# Mutations in a minibinder against an AMP-dependent ligase C-terminal domain-containing protein

The target was an AMP-dependent ligase C-terminal domain-containing protein from Pseudomonadota.

Target sequence: MGQISIAEFEAKVLEKEEVVVKVRAPRGTLVEDYAFERKAAGNSSITDFIENRIAPCINNLEVEIIDGEYSKPHGRTKMSTLRSGYDR

Starting binder sequence: SLSNRLRRFRVRVTLRAGRKTRTLNIQVIVQGDRLEVRLGDKVAWSQDHPDSVVYLFIRPPGLPGNIVQIRWDLDAGRATARVRRLQ

In silico complex, binder last:
């Protein structure tokens, strides 16, 4: 498995999922590639998204979702709701 | 001291929204071990003990399909921003 920088990981998540994540990690930390082909389902929660897709790639490093209000959305928020919030 | 010095860097990004343009004014503020990124009067990100290079992606409100990538290099004292499009 090729490892990538935090910045590359964040960019790939944004491009695939259309949501903004920020990983908090020490300088130089490498993480696993974000290689999902399809977006996480719109009816899945942010908590599900983090647990199933993000956390395994980043070895449970701290991650935050930044929503369209530049806030930390509740983990029960649906991905479809999160995505649409950026467009408002 | 150097650790207590407030450093404020302003980055301006111009985006297209159809046939109109909009300007985002971004501030990167570093004081001691704290970094803060502001868009206008809103804090978009903060962290303690920032790395020497910081990336933040922003989806500006009201401008669907636009991504702003902010890059801050703390050692060089430079901030840049780039506009990208979501596909």
């Amino acid at each position: 498995m090729g490892q990538i920088s935090i910045a590359e990981f964040e960019a790939k998540v944004l491009e695939k999922e259309e949501v903004v994540v920020k990983v908090r990690a020490p300088r130089g930390t490498l993480v696993e590639d974000y290689a999902f082909e399809r977006k996480a389902a719109g009816n899945s929660s942010i908590t599900d998204f983090i647990e199933n897709r993000i956390a395994p790639c980043i070895n449970n490093l701290e991650v935050e979702i930044i929503d369209g209000e530049y806030s930390k959305p509740h983990g029960r928020t649906k991905m479809s709701t999160l995505r649409s919030g950026y467009d408002r | 001291s150097l650790s207590n010095r407030l450093r404020r860097f302003r980055v301006r990004v111009t985006l297209r929204a159809g046939r109109k343009t909009r300007t985002l004014n971004i501030q990167v503020i570093v004081q001691g071990d704290r970094l803060e990124v502001r868009l206008g009067d809103k804090v978009a990100w903060s962290q303690d003990h920032p790395d020497s290079v910081v990336y933040l992606f922003i989806r500006p409100p009201g401008l669907p399909g636009n991504i702003v990538q902010i890059r801050w290099d703390l050692d060089a004292g430079r901030a840049t921003a780039r506009v990208r499009r979501l596909q």

All structures and outcomes were computed rather than measured, with each effect judged by comparing how the predicted interfaces scored.

## 1. F57L

The first candidate carried F57L, on the binder's fifth strand, where Phe57 lay against Glu10, Ala11 and Leu14 of a target helix. Predicted affinity decreased. Leucine reached the same residues, but probably fitted the helix less closely than the flat ring had.

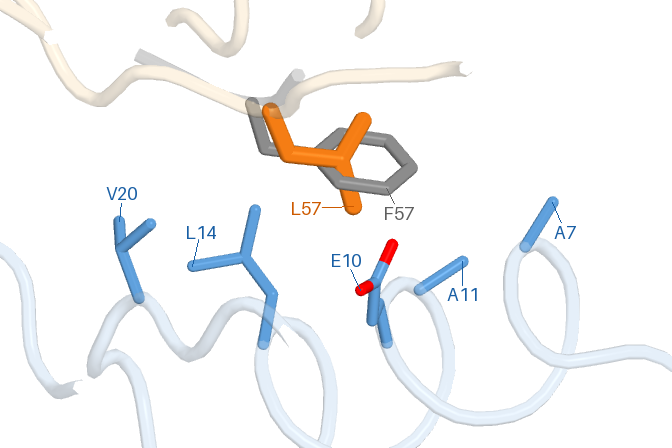
F57L, with the old side chain in gray, the new one in orange, and target residues including Glu10, Ala11 and Leu14 in blue. Only one of the repeated predictions is pictured each time, with dashes for its possible hydrogen bonds; only those that persist from model to model count as bonds in the text.

## 2. K42Y

Again from the starting design, K42Y replaced a fourth-strand lysine that rested on the target's Tyr70. The modelled interaction got weaker. Tyr42 could not be placed reliably, so there were no trustworthy contacts to explain why.

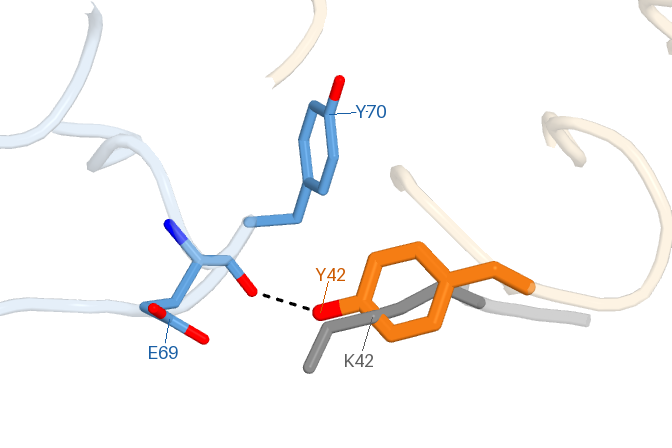
K42Y beside the target's Glu69 and Tyr70.

## 3. Y55Q

The mutation Y55Q changed a fifth-strand tyrosine that touched the target's Ala7 and hydrogen-bonded through its backbone to target Lys22. This candidate was superior by the score and became the parent sequence. Glutamine kept both interactions, so the contacts did not explain the gain. A smaller, flexible polar side chain may simply have been easier to accommodate.

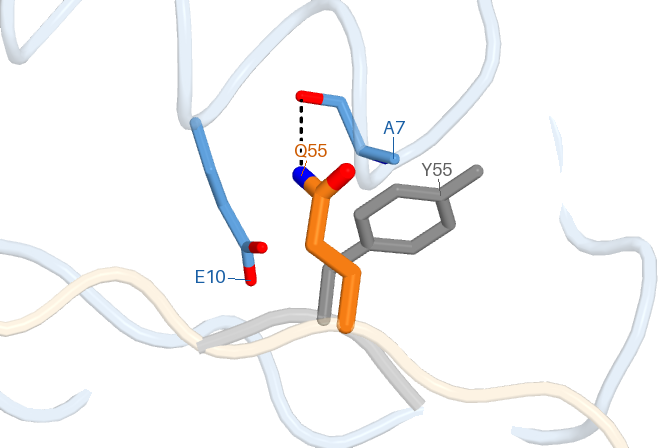
Y55Q near the target's Ala7 and Glu10.

## 4. L86V

Near the binder's C-terminus, L86V shortened a loop leucine that leaned on the target's Leu14 and Glu18. Predicted affinity decreased sharply. Val86 made no consistent contact with the target, suggesting that a hydrophobic side chain here also needed enough reach.

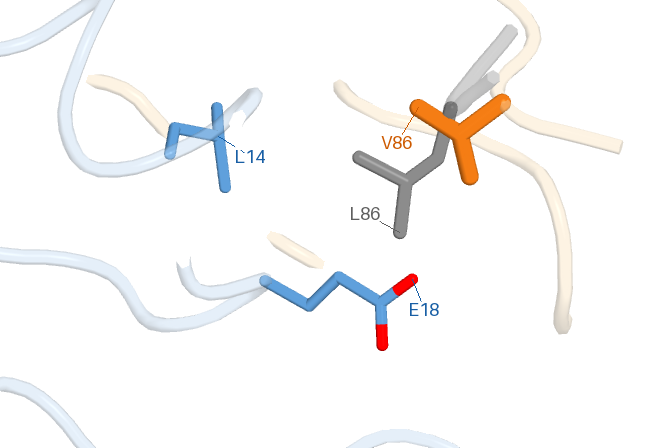
L86V with the target's Leu14 and Glu18.

## 5. F57W

With F57W, a larger ring replaced the binder phenylalanine that covered target Glu10, Ala11 and Leu14. By the score, the candidate was inferior to the parent sequence. Tryptophan met the same partners, as leucine had, which pointed to the shape of the fit rather than to bulk alone.

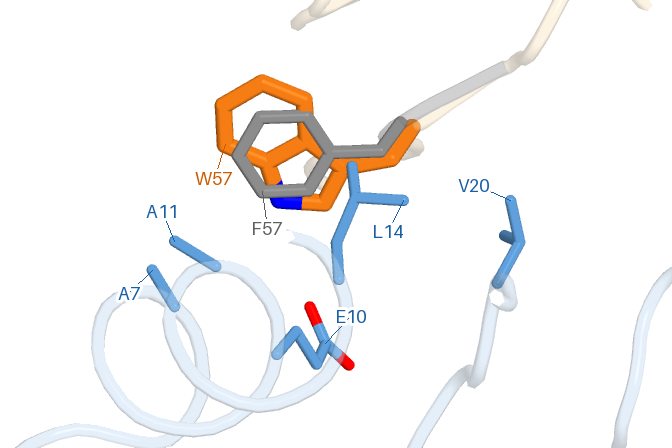
F57W against the target's Glu10, Ala11 and Leu14.

## 6. I58M

One position along the fifth strand, I58M altered an isoleucine in contact with the target's Tyr70. The result was a weaker modelled interaction. Methionine still touched Tyr70, so no missing partner accounted for it. Isoleucine branches next to the backbone and tends to favor strands, and it may have held this segment in better shape.

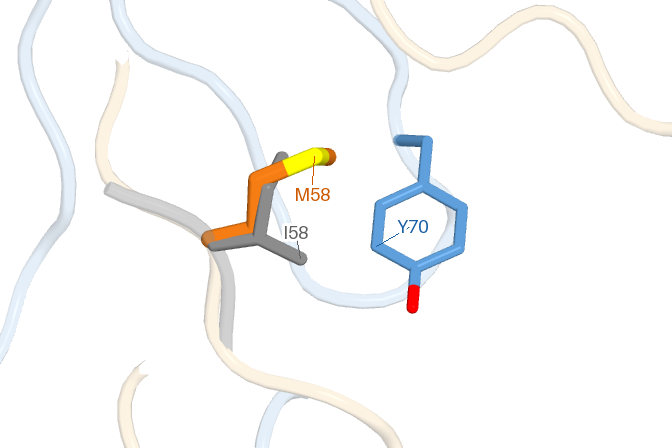
I58M next to the target's Tyr70.

## 7. F57L with Gln55

Here F57L was made in the parent sequence carrying Gln55, where Phe57 still lay on target Glu10, Ala11 and Leu14. Predicted affinity decreased greatly. Leucine retained those neighbors. Elsewhere, binder Val53 gained contact with target Arg27, and binder Arg84 lost its salt bridge to target Glu15. A poorer fit on the helix again seemed likely, although the larger penalty had no clear explanation.

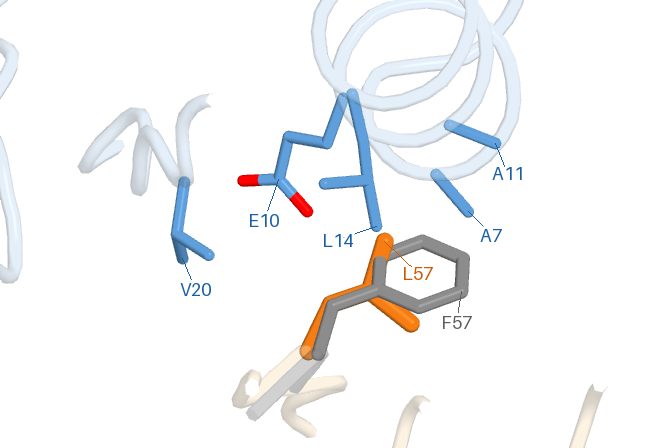
F57L among the target's Ala7, Glu10, Ala11, Leu14 and Val20.

## 8. Q55P

Q55P put proline in place of the glutamine that touched target Ala7 and made a backbone hydrogen bond to target Lys22. The modelled interaction got much weaker. Pro55 preserved both contacts, but binder Trp45 no longer rested on target Glu64. Proline restricts the backbone and lacks an amide hydrogen, so it plausibly strained the strand.

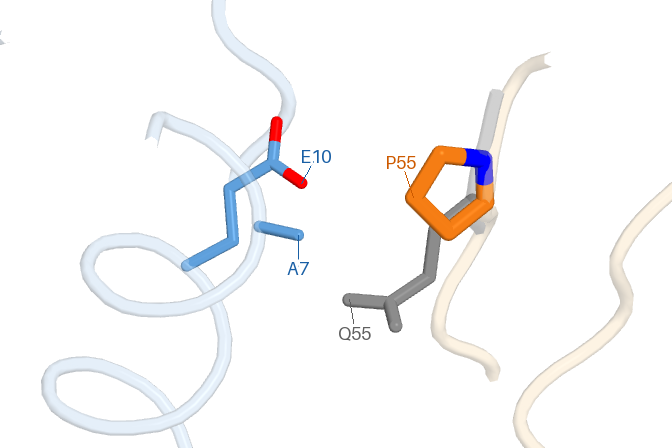
Q55P beside the target's Ala7 and Glu10.

## 9. L86K

The mutation L86K introduced a positive charge where the binder's leucine met target Leu14 and Glu18. This candidate was far inferior by the score. Lys86 found no stable partner despite the nearby glutamates, and binder Arg59 lost contact with target Leu14. Together with the valine result, this suggested that both leucine's length and its nonpolar tip mattered.

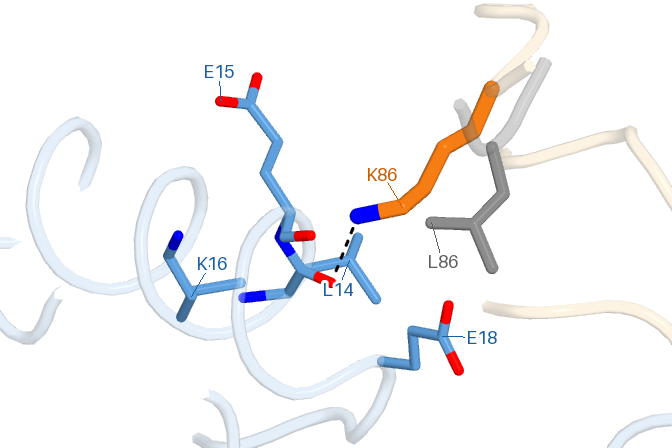
L86K near the target's Leu14, Glu15, Lys16 and Glu18.

## 10. R59K

R59K exchanged one positive residue for another in a binder loop. Arg59 touched the target's Leu14, Val20 and Tyr86, hydrogen-bonded to its Glu18 backbone and formed a salt bridge with its Asp87. Predicted affinity decreased. Lysine kept the other contacts but gave up Leu14 and Asp87, while binder Leu86 parted from target Glu18. Which of these losses mattered, if any, was unclear.

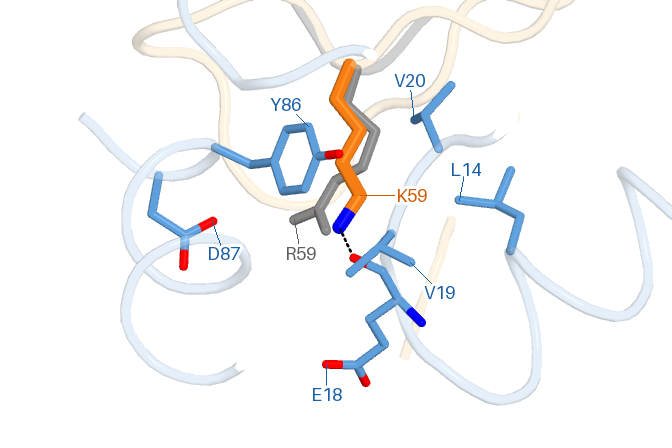
R59K with the target's Leu14, Glu18, Val20, Tyr86 and Asp87.

## 11. P61Y

In the same loop, P61Y replaced a proline that sat against the target's Tyr70. The modelled interaction got stronger, and the mutation joined Gln55 in the parent sequence. Tyr61 kept the contact and added a backbone hydrogen bond to Tyr70, while binder Val53 reached target Arg27. Removing proline may have freed the backbone to make that bond.

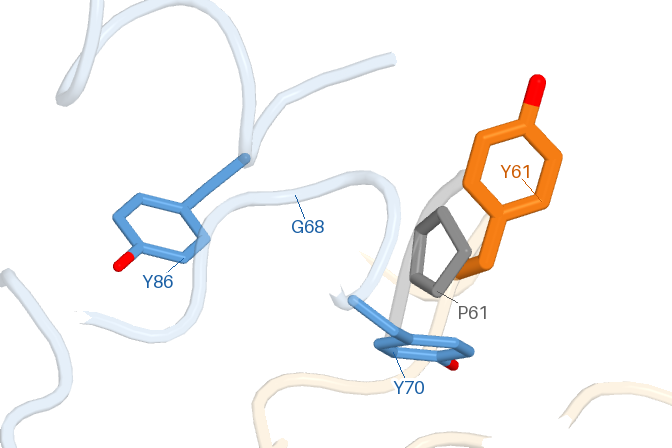
P61Y beside the target's Gly68, Tyr70 and Tyr86.

## 12. L56F and F57H

This candidate combined L56F and F57H on the fifth strand. Leu56 had touched target Lys22, and Phe57 the helix at target Glu10, Ala11 and Leu14. A large decrease in predicted affinity followed.

Phe56 met target Ile66 instead, and His57 lost Glu10. Binder Leu39 gained packing against target Tyr70 as binder Tyr61 lost it, and binder Val53 left target Arg27. A polar histidine may have suited the helix poorly, but neither mutation could be blamed separately.

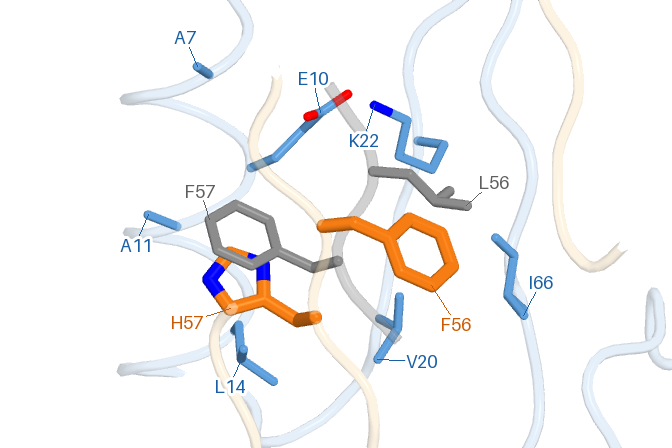
L56F and F57H with the target's Glu10, Ala11, Leu14, Lys22 and Ile66.

## 13. I58L

I58L moved the side-chain branch of a residue that by now contacted both Ile66 and Tyr70 of the target. The candidate proved far inferior by the score. The position of Leu58 was too uncertain to interpret, though the outcome, like methionine's, was consistent with a need for branching next to the backbone.

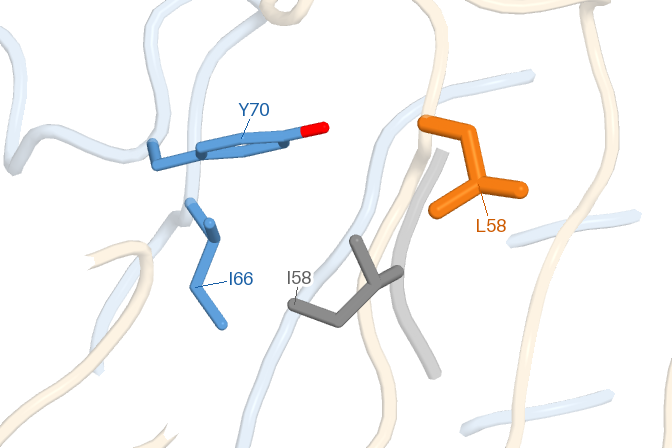
I58L, overlaid on the earlier design's pose, with the target's Ile66 and Tyr70.

## 14. R59V

R59V put a short, nonpolar residue in place of the arginine that engaged target Leu14, Glu18, Val20, Tyr86 and Asp87. Predicted affinity was essentially unchanged, and the parent sequence kept arginine. Valine touched only Tyr86, so arginine's wider network was apparently dispensable, and lost contacts alone could not explain the lysine result.

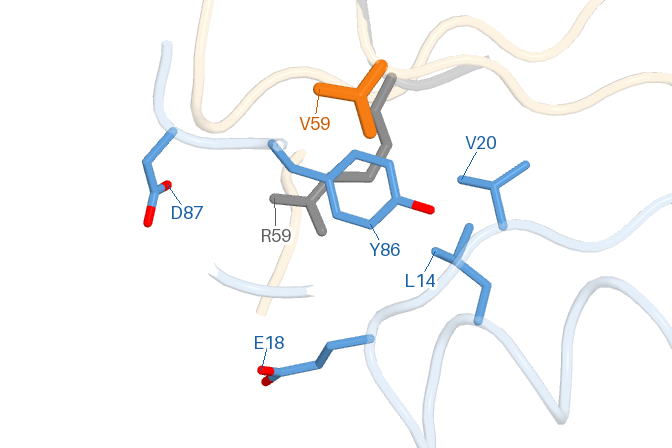
R59V among the target's Leu14, Glu18, Val20, Tyr86 and Asp87.

## 15. A44I

On the fourth strand, A44I enlarged an alanine lying against the target's Tyr70. The candidate scored about level with the parent sequence and was not kept. Ile44 still touched Tyr70, while binder Leu39 gained contact with that ring and binder Ile58 lost it. The extra bulk seemed only to redistribute the packing.

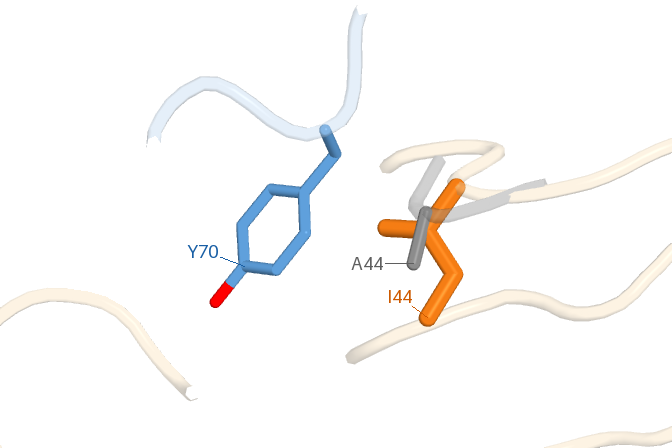
A44I against the target's Tyr70.

## 16. Y61K

Y61K replaced the loop tyrosine that touched target Tyr70 and bonded to it through the backbone. Predicted affinity increased, and lysine was carried forward. Lys61 kept both interactions and also lay against target Glu69, forming a salt bridge. That charge pairing probably helped, even though binder Arg84 lost its bridge to target Glu15.

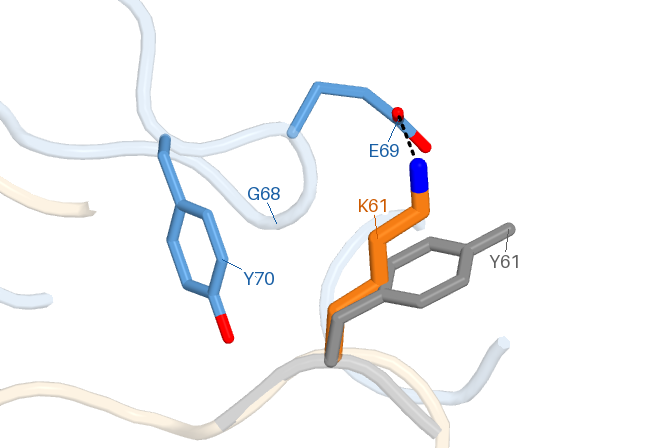
Y61K beside the target's Gly68, Glu69 and Tyr70.

## 17. D51N and V54D

The mutations D51N and V54D came together. Asp51, in a binder loop, formed a salt bridge with target Arg24, while Val54, on the fifth strand, only grazed target Lys22. The modelled interaction got stronger, and both were kept.

Asn51 traded its bridge for a hydrogen bond to the target's Ala25 backbone and contact with its Arg27. Asp54 formed a salt bridge with Lys22, and binder Trp45 switched from packing against target Glu64 to hydrogen-bonding with it. The new charge pair was a plausible contributor, but neither mutation was tried alone.

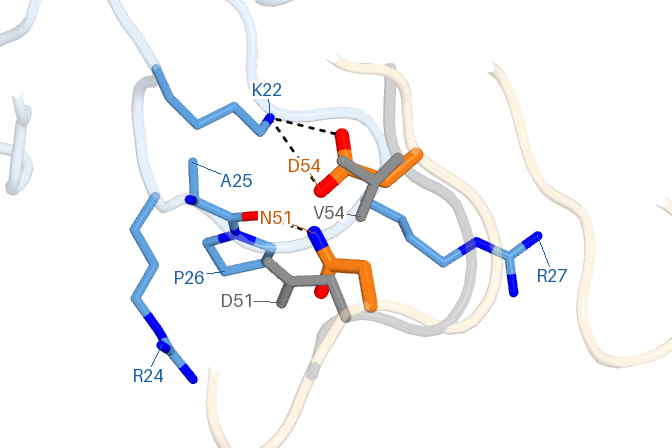
D51N and V54D with the target's Lys22, Arg24, Ala25, Pro26 and Arg27.

## What the predictions favored

The best design carried D51N, V54D, Y55Q and P61K relative to the start. It was far superior to that start by the score, and its interface was predicted with confidence.

Final binder sequence: SLSNRLRRFRVRVTLRAGRKTRTLNIQVIVQGDRLEVRLGDKVAWSQDHPNSVDQLFIRPKGLPGNIVQIRWDLDAGRATARVRRLQ

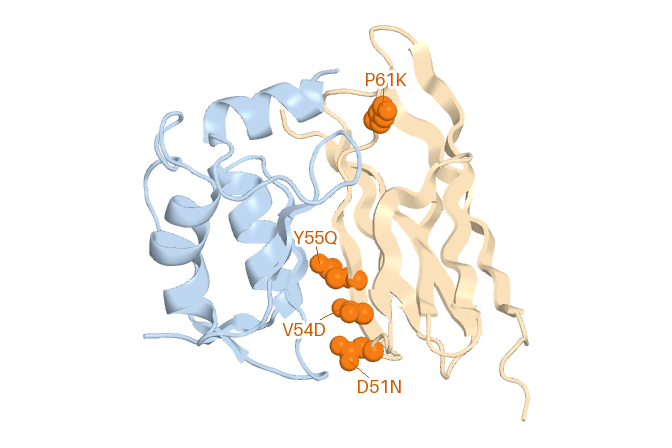
The final complex, with the target in pale blue, the binder in pale orange and side chains that differ from the start as orange spheres.

The predictions favored closely fitted hydrophobic side chains on the binder: Phe57 on the target helix around Ala11 and Leu14, Ile58 against target Ile66 and Tyr70, and Leu86 beside target Glu18. Binder Trp45, never varied, lay across target Lys22 and Ile66.

Around these, they favored polar residues matched to their neighbors: binder Gln55, which in the final model hydrogen-bonded to target Glu10, binder Lys61 opposite target Glu69, and the binder pair Asn51 and Asp54 along the target stretch from Lys22 to Arg27. Binder position 59 accepted arginine or valine, and extra bulk at 44 brought no clear gain.

They disfavored proline at binder position 55, tyrosine at 42, lysine at 59, and every replacement tried at 57, 58 and 86, however conservative it looked.